# Side-chain changes in a minibinder for a Deinococcus asparaginase

The target is the probable L-asparaginase (ansA) of Deinococcus radiodurans. The site of interest is a surface where an extended loop runs alongside the helices near the end of the chain, mixing hydrophobic side chains with charged ones.

Target sequence: MPASLPRLALIHTGGTIASRPSPDGRGLTPQTPPALPGLEGVQVSEHQPFNLPSPHVTPAHMQQLAHLIEQLAGGHDAVVVTHGTDTLEETAFFLHLCLPAGLPVVLTGSMRHAEEVSWDGPGNLLDAAQVALCPQTAGRGPLVVFGGDIFDARTVTKVHTSAVDAFGGYPGPIGRIDRTAAGPQVHYFARPEPRPTFRPVTLERRVEILYAYAGWQGEGYAGALERADGLVIAALGTGNLPPELLPLIAATDKPVVLATRTHAGPILPVYGYAGGGATLVEAGAIPASFLNAHKARLLLLVLLNLGASREDIRRVFTQGVF

The binder is a helical miniprotein of 101 residues.

Starting sequence: SDETLERLIEKARYLIWEAVFLIYEALELLDKGDPQTAIKMLQEALDTAQDALQDAERAISEAEELGNPELVREAKKLIEMAEWLVDEAQELLELARQRLE

The two are predicted to dock like this:
Amino acid sequence: MPASLPRLALIHTGGTIASRPSPDGRGLTPQTPPALPGLEGVQVSEHQPFNLPSPHVTPAHMQQLAHLIEQLAGGHDAVVVTHGTDTLEETAFFLHLCLPAGLPVVLTGSMRHAEEVSWDGPGNLLDAAQVALCPQTAGRGPLVVFGGDIFDARTVTKVHTSAVDAFGGYPGPIGRIDRTAAGPQVHYFARPEPRPTFRPVTLERRVEILYAYAGWQGEGYAGALERADGLVIAALGTGNLPPELLPLIAATDKPVVLATRTHAGPILPVYGYAGGGATLVEAGAIPASFLNAHKARLLLLVLLNLGASREDIRRVFTQGVF
Amino acid sequence: SDETLERLIEKARYLIWEAVFLIYEALELLDKGDPQTAIKMLQEALDTAQDALQDAERAISEAEELGNPELVREAKKLIEMAEWLVDEAQELLELARQRLE
């Protein structure tokens, strides 16, 4: 007896891949998503929980998407999500935290729209579908596929505003898909890594991000701390801040997570001067590991909504329990 | 009393996070090729999550008797997380036992 056909859920959420220039010349507006190029022998269902440019996507939309994927899991072998590129990496990381690793979920988008020469939408979409259906993809959690590269949701980030190969991150892709005369070939450079799943019921907690710069004396810190249940600071270099922040961080029981404004690399709290990363961690700040500020914010948001203590939050970040 | 109920909620929350970290340690052991030790950790995680669920279920009953809707809502969140951890620990136990065979 022949086996049943693979079942792929295609979920559209918006972005340039689903946009066209408006007739009035005011720029790109949301439109009908592109059709998936034909995959022989695959049953495709299509879903559109929302149709938003990625700057309009919120953690509540990400949770809505996670719930939809869970509903579809029993009836499908894989999921592909189309998403605008500005916040795609945040949605990918949210899904990584909140979905079990078993069902393949691949996110993609495009840098060009359908009316541009050599637009990248169909290629990215086909690649994402073929990666999602590849047997070696199972157990890896949500992935981002873009320009033939396969990225881990924890590390992928948009590194260029306009280049077609706009996605990268530290340490880089975990695999590739290439097209050959014999068909698509998917190669992974890393083994799947298991991790726990976090399932917040609500997302009512608040996490704000502050950005350090030369001459910053903590402007906005007190107001942000008052409004928020926790803070992320995009700190300098390996996790250093001006000296004025040290007593402020020491004075609060709320979690304050140090990420870096540097494009790549982990927090390394080794400097002992006032406001140096070692002094900040000693005062209670939590290093964000390899997470950039907006991914650290999402992790902290999830943990706060699960009622994690400050010590539990510190353990998750520092032991890499994500 | 409200104080006794708040302690029960705090205990359930503590047990939930203890179970999370036990699952993480077990996943590390599975990755290292030690499923026998991972099974022991996962059994402890399952027991801990079940204890948390029991405490959270008691907390919601007491919060309803006291008429405190905020504590009812808190206890419901803990029940849902504990149920998820029970399911996850059970699934991982099955996986770990298959690797022994």

Every structure and every effect on binding described here is a computer prediction, not a measurement.

In the starting model, the binder's helix 1 lies across the target's late helices, around L303 and D312, and reaches the loop at P194 to P196. Helix 3 follows the same target loop from T197 to E204. Each variant is compared with the current lead, which at first is the starting design.

## Y24V

Binder Y24, on helix 1, rests against target P196 and V321. Replacing it with valine leaves the modelled interaction about the same, so the mutation is not kept.

Valine still reaches both residues, suggesting that a smaller hydrophobic side chain can serve here. Among the shifts elsewhere, binder D31 loses its salt bridge to target R191, while binder W84 gains a hydrogen bond to target T197.

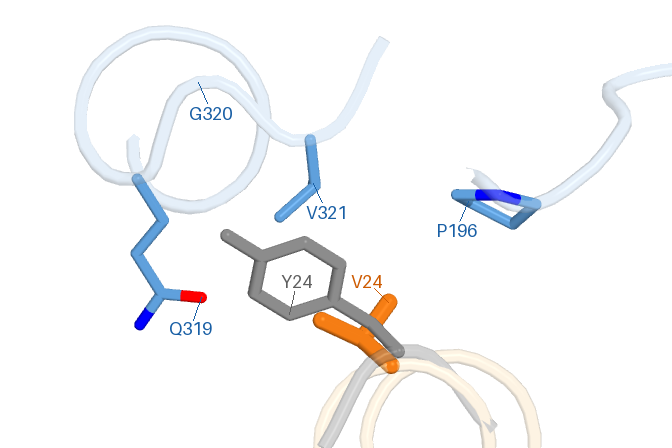
Y24V near target P196, Q319, G320 and V321, with the old side chain in gray, the new one in orange and target residues in blue. In every panel, a dashed line is a polar contact in that particular model; a bond that most other predictions lack is treated as absent in the text.

## L95D

Binder L95, on helix 3, makes no lasting contact with the target. With aspartate in its place, the modelled interaction is essentially unchanged, and the starting design remains the current lead.

D95 also stays clear of the target. Binder K77 picks up contacts with target V201 and T202, without evident benefit.

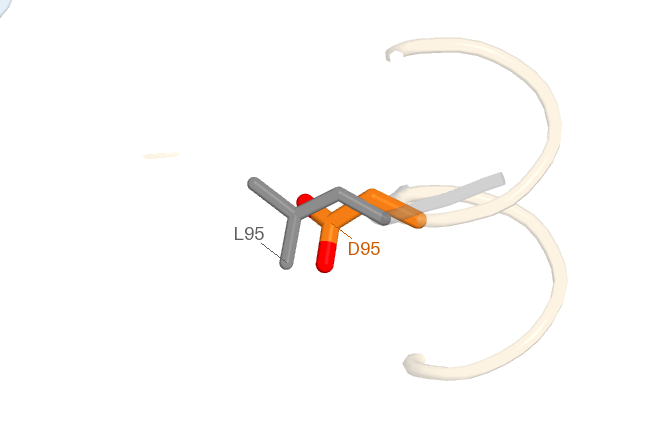
L95D, with no target residue close enough to draw.

## L95E

The same leucine, away from the interface, now becomes glutamate. The modelled interaction gets slightly stronger, and this variant becomes the current lead.

E95 has no steady partner on the target, so the contacts do not explain the gain. Glutamate generally suits a helix better than aspartate and suits solvent better than leucine, which might account for a small advantage.

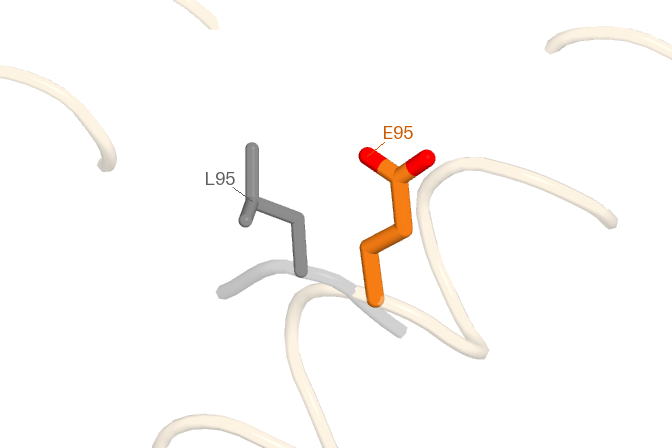
L95E, with no target residue within drawing range.

## W17D

Binder W17, on helix 1, nestles among target F198, L303, A308 and D312. Mutating it to aspartate makes the modelled interaction far weaker, and tryptophan stays.

The binder can no longer be placed reliably on the target. A short, charged side chain probably cannot cover this largely hydrophobic patch, and it may also be repelled by target D312.

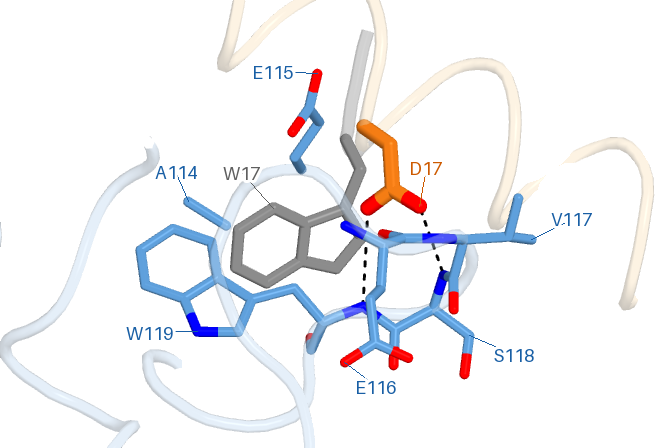
W17D, with the old binder laid onto the new pose and target A114 through W119 drawn.

## W84L

On helix 3, binder W84 lies against target T197 and R199. Leucine here makes little difference to the modelled interaction and is not carried forward.

L84 keeps only the contact with R199. Meanwhile, binder E88 forms a salt bridge with that arginine, binder W17 hydrogen-bonds to the backbone of target L306, and binder E74 comes close to the like-charged target E204. These gains and losses may cancel.

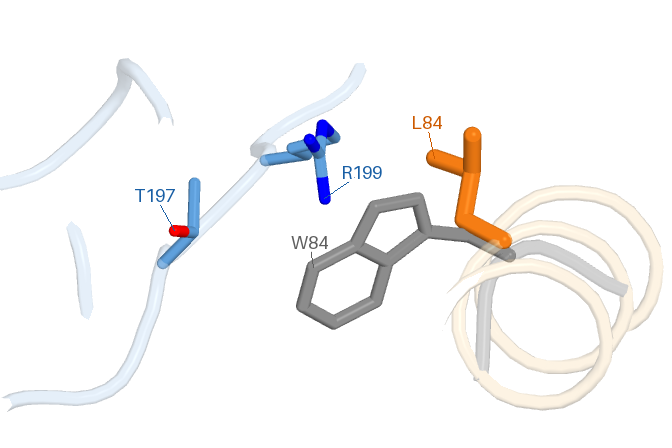
W84L beside target T197 and R199.

## Y14F

Binder Y14, on helix 1, has no consistent contact with the target, and phenylalanine simply removes its hydroxyl group. The modelled interaction holds about level, so the current lead stands.

The binder adopts a different pose, in which F14 just grazes target E193. A similar outcome can therefore hide a different arrangement of the two proteins.

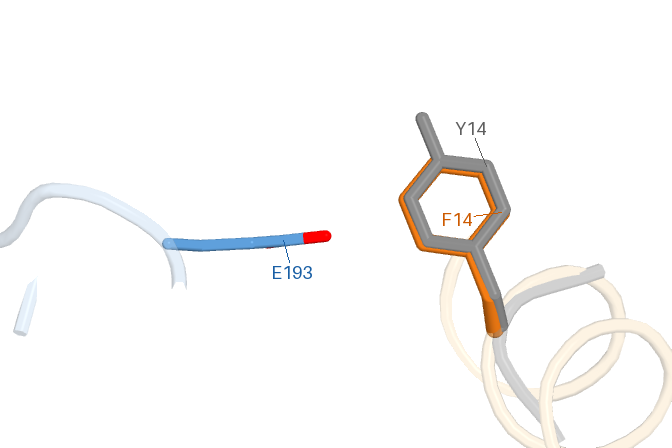
Y14F near target E193, with the old binder laid onto the new pose.

## W17M

Methionine, flexible and hydrophobic, replaces the binder tryptophan that contacts target F198, L303, A308 and D312. The modelled interaction gets weaker, and the variant is set aside.

The binder docks differently, with M17 against target F290. Hydrophobic character alone seems insufficient to hold the original site, which may need the broad, rigid surface of the tryptophan ring.

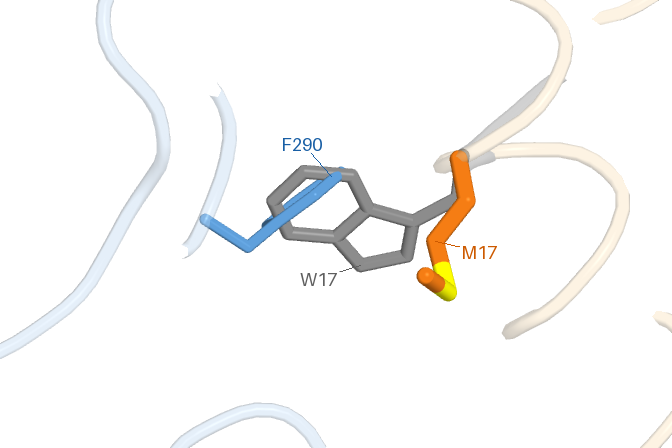
W17M next to target F290, with the old binder superimposed on the new pose.

## Y14R

Binder Y14, which lacks a steady target partner, is changed to arginine. This strengthens the modelled interaction, and Y14R joins L95E in the current lead.

R14 forms a salt bridge with target D312, at the edge of the patch occupied by binder W17. That tryptophan gains a hydrogen bond to the backbone of target L306, and binder L27 meets target R195. Target R315 switches its salt bridge from binder E18 to E25. The likely advantage is a long, positive side chain that pairs with an acid in a way neither tyrosine nor phenylalanine can.

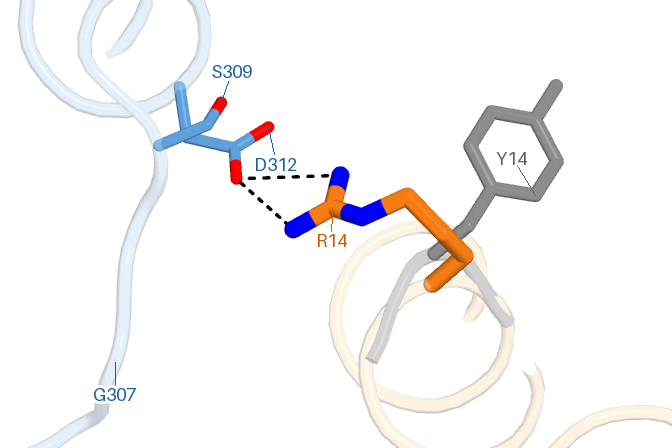
Y14R alongside target G307, S309 and D312.

## W17T

Binder W17 now touches target F198, L303, L306, A308 and D312, and hydrogen-bonds to the L306 backbone. With threonine there, the modelled interaction becomes far weaker, so the mutation is dropped.

No dependable pose emerges. Threonine is uncharged, which suggests that losing the large ring is damaging even without aspartate's negative charge.

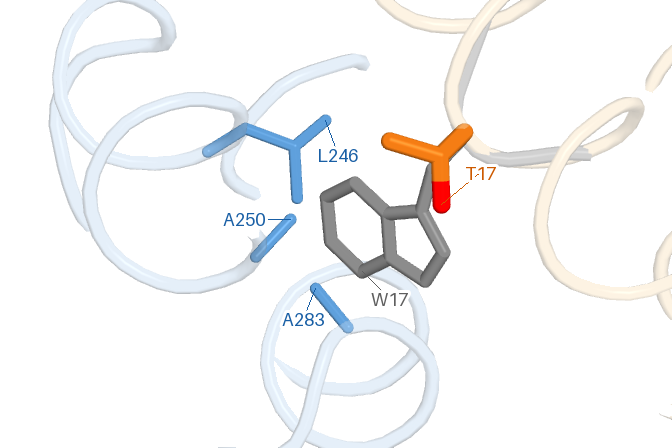
W17T, with the old binder laid onto the new pose and target L246, A250 and A283 drawn.

## L27Q

Binder L27, on helix 1, leans on target P194 and R195. Swapping it for glutamine has no clear effect on the modelled interaction, and leucine is retained.

Q27 hydrogen-bonds to the backbone of target R195, while binder E28 takes up contact with target P194. A polar contact apparently compensates for the lost hydrophobic packing, without improving on it.

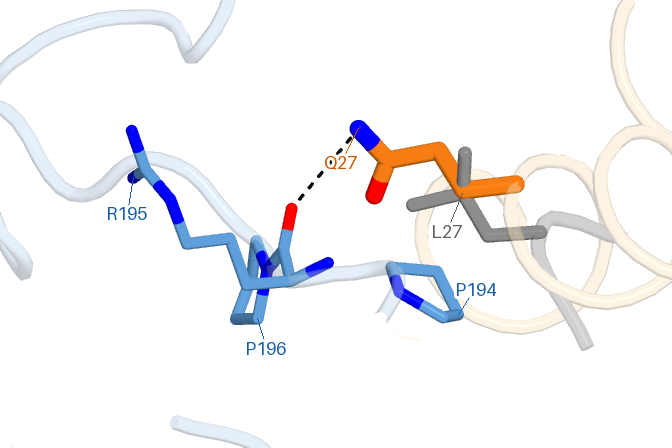
L27Q beside target P194, R195 and P196.

## W17Y

Tyrosine puts a different aromatic ring in place of binder W17, which covers the patch around target F198 and L303 and bonds to the L306 backbone. The result is a weaker modelled interaction, and the current lead keeps its tryptophan.

The pose changes, bringing Y17 against target Y170, P266 and F290. The original patch seems to prefer tryptophan's larger ring system, and perhaps the placement of its hydrogen-bonding NH.

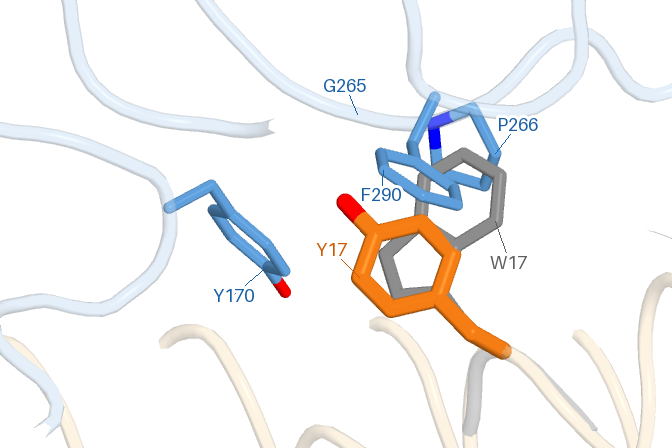
W17Y among target Y170, G265, P266 and F290, with the old binder overlaid on the new pose.

## E88S

Binder E88, on helix 3, only brushes target T197. Shortening it to serine leaves the modelled interaction much as it was, and the change is not adopted.

S88 makes similarly faint contact with T197. Elsewhere, binder Y24 gains contacts with target V316, Q319 and V321, but binder W17 loses its backbone hydrogen bond and binder E25 its salt bridge. Removing the charge does not appear to be enough to help.

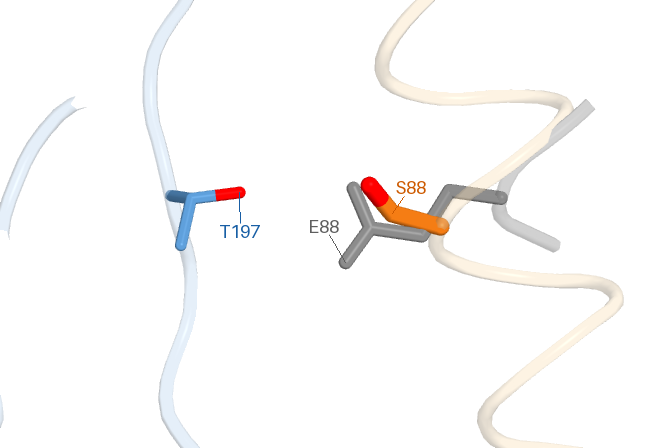
E88S near target T197.

## E88Q

The same glutamate, at the fringe of target T197, becomes glutamine, which is neutral and similar in length. The modelled interaction gets stronger, and E88Q is added to the current lead.

Q88 settles against target P196 and hydrogen-bonds to the T197 backbone. Along the helix, binder E80 gains a salt bridge to target R199, and binder M81 meets target F198 and R199. Glutamine offers a hydrogen-bond donor that glutamate lacks and a reach that serine lacks, which may seat helix 3 more closely against the loop.

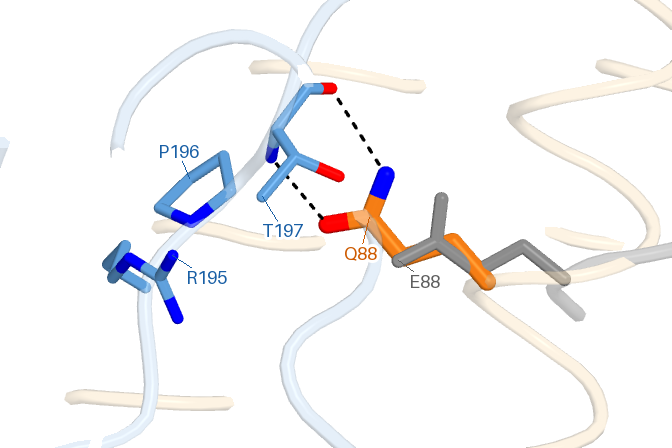
E88Q beside target R195, P196 and T197.

## E80T

Binder E80, on helix 3, pairs with target R199 and touches target V201. Threonine yields about the same modelled interaction, so glutamate stays.

T80 contacts both residues without the salt bridge. Binder Q88 loses its backbone hydrogen bond, while new contacts appear, including binder L92 with target P194. The added packing may offset the lost polar bonds.

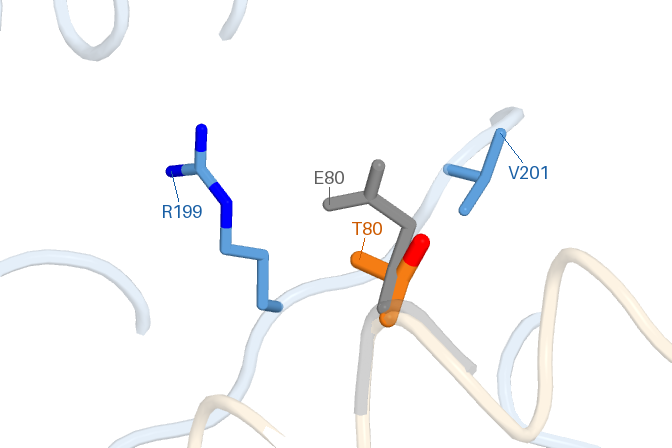
E80T next to target R199 and V201.

## The final design

The best design in the series combines Y14R, E88Q and L95E. Its modelled interaction is far stronger than that of the starting design, and its interface is predicted with confidence.

Final sequence: SDETLERLIEKARRLIWEAVFLIYEALELLDKGDPQTAIKMLQEALDTAQDALQDAERAISEAEELGNPELVREAKKLIEMAEWLVDQAQELLEEARQRLE

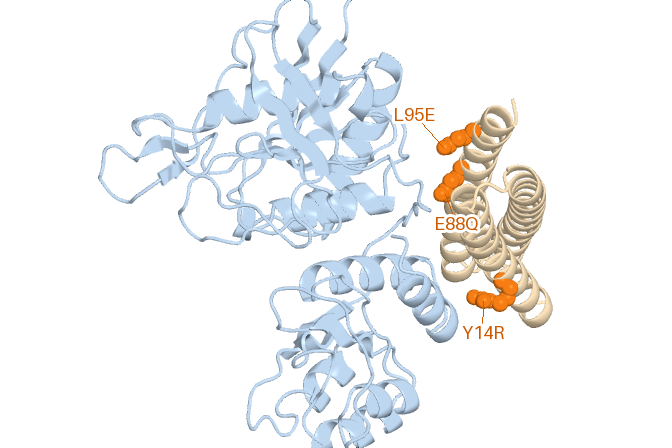
The whole final complex, with the target in pale blue, the binder in pale orange and the side chains that differ from the start as orange spheres.

## What this target wants from a binder

Above all, the predictions favor tryptophan at binder position 17, against target F198, L303, L306 and A308. Nearby, they favor arginine at position 14 to pair with target D312. Binder F21, Y24 and L27 extend the helix 1 interface, with valine tolerated at 24 and glutamine at 27.

On helix 3, binder K77, E80, M81, W84 and Q88 follow the target loop. Position 88 does best with a neutral amide long enough to reach the target backbone. Position 84 accepts leucine and position 80 accepts threonine, while glutamate at 95 gives a slight edge from outside the interface. Binder F21, K77 and M81 are not varied, so their roles rest on modelled contacts alone.

The main thing to avoid is replacing binder W17. Methionine or tyrosine weakens the predicted interaction and moves the binder, and a small polar or acidic side chain costs far more.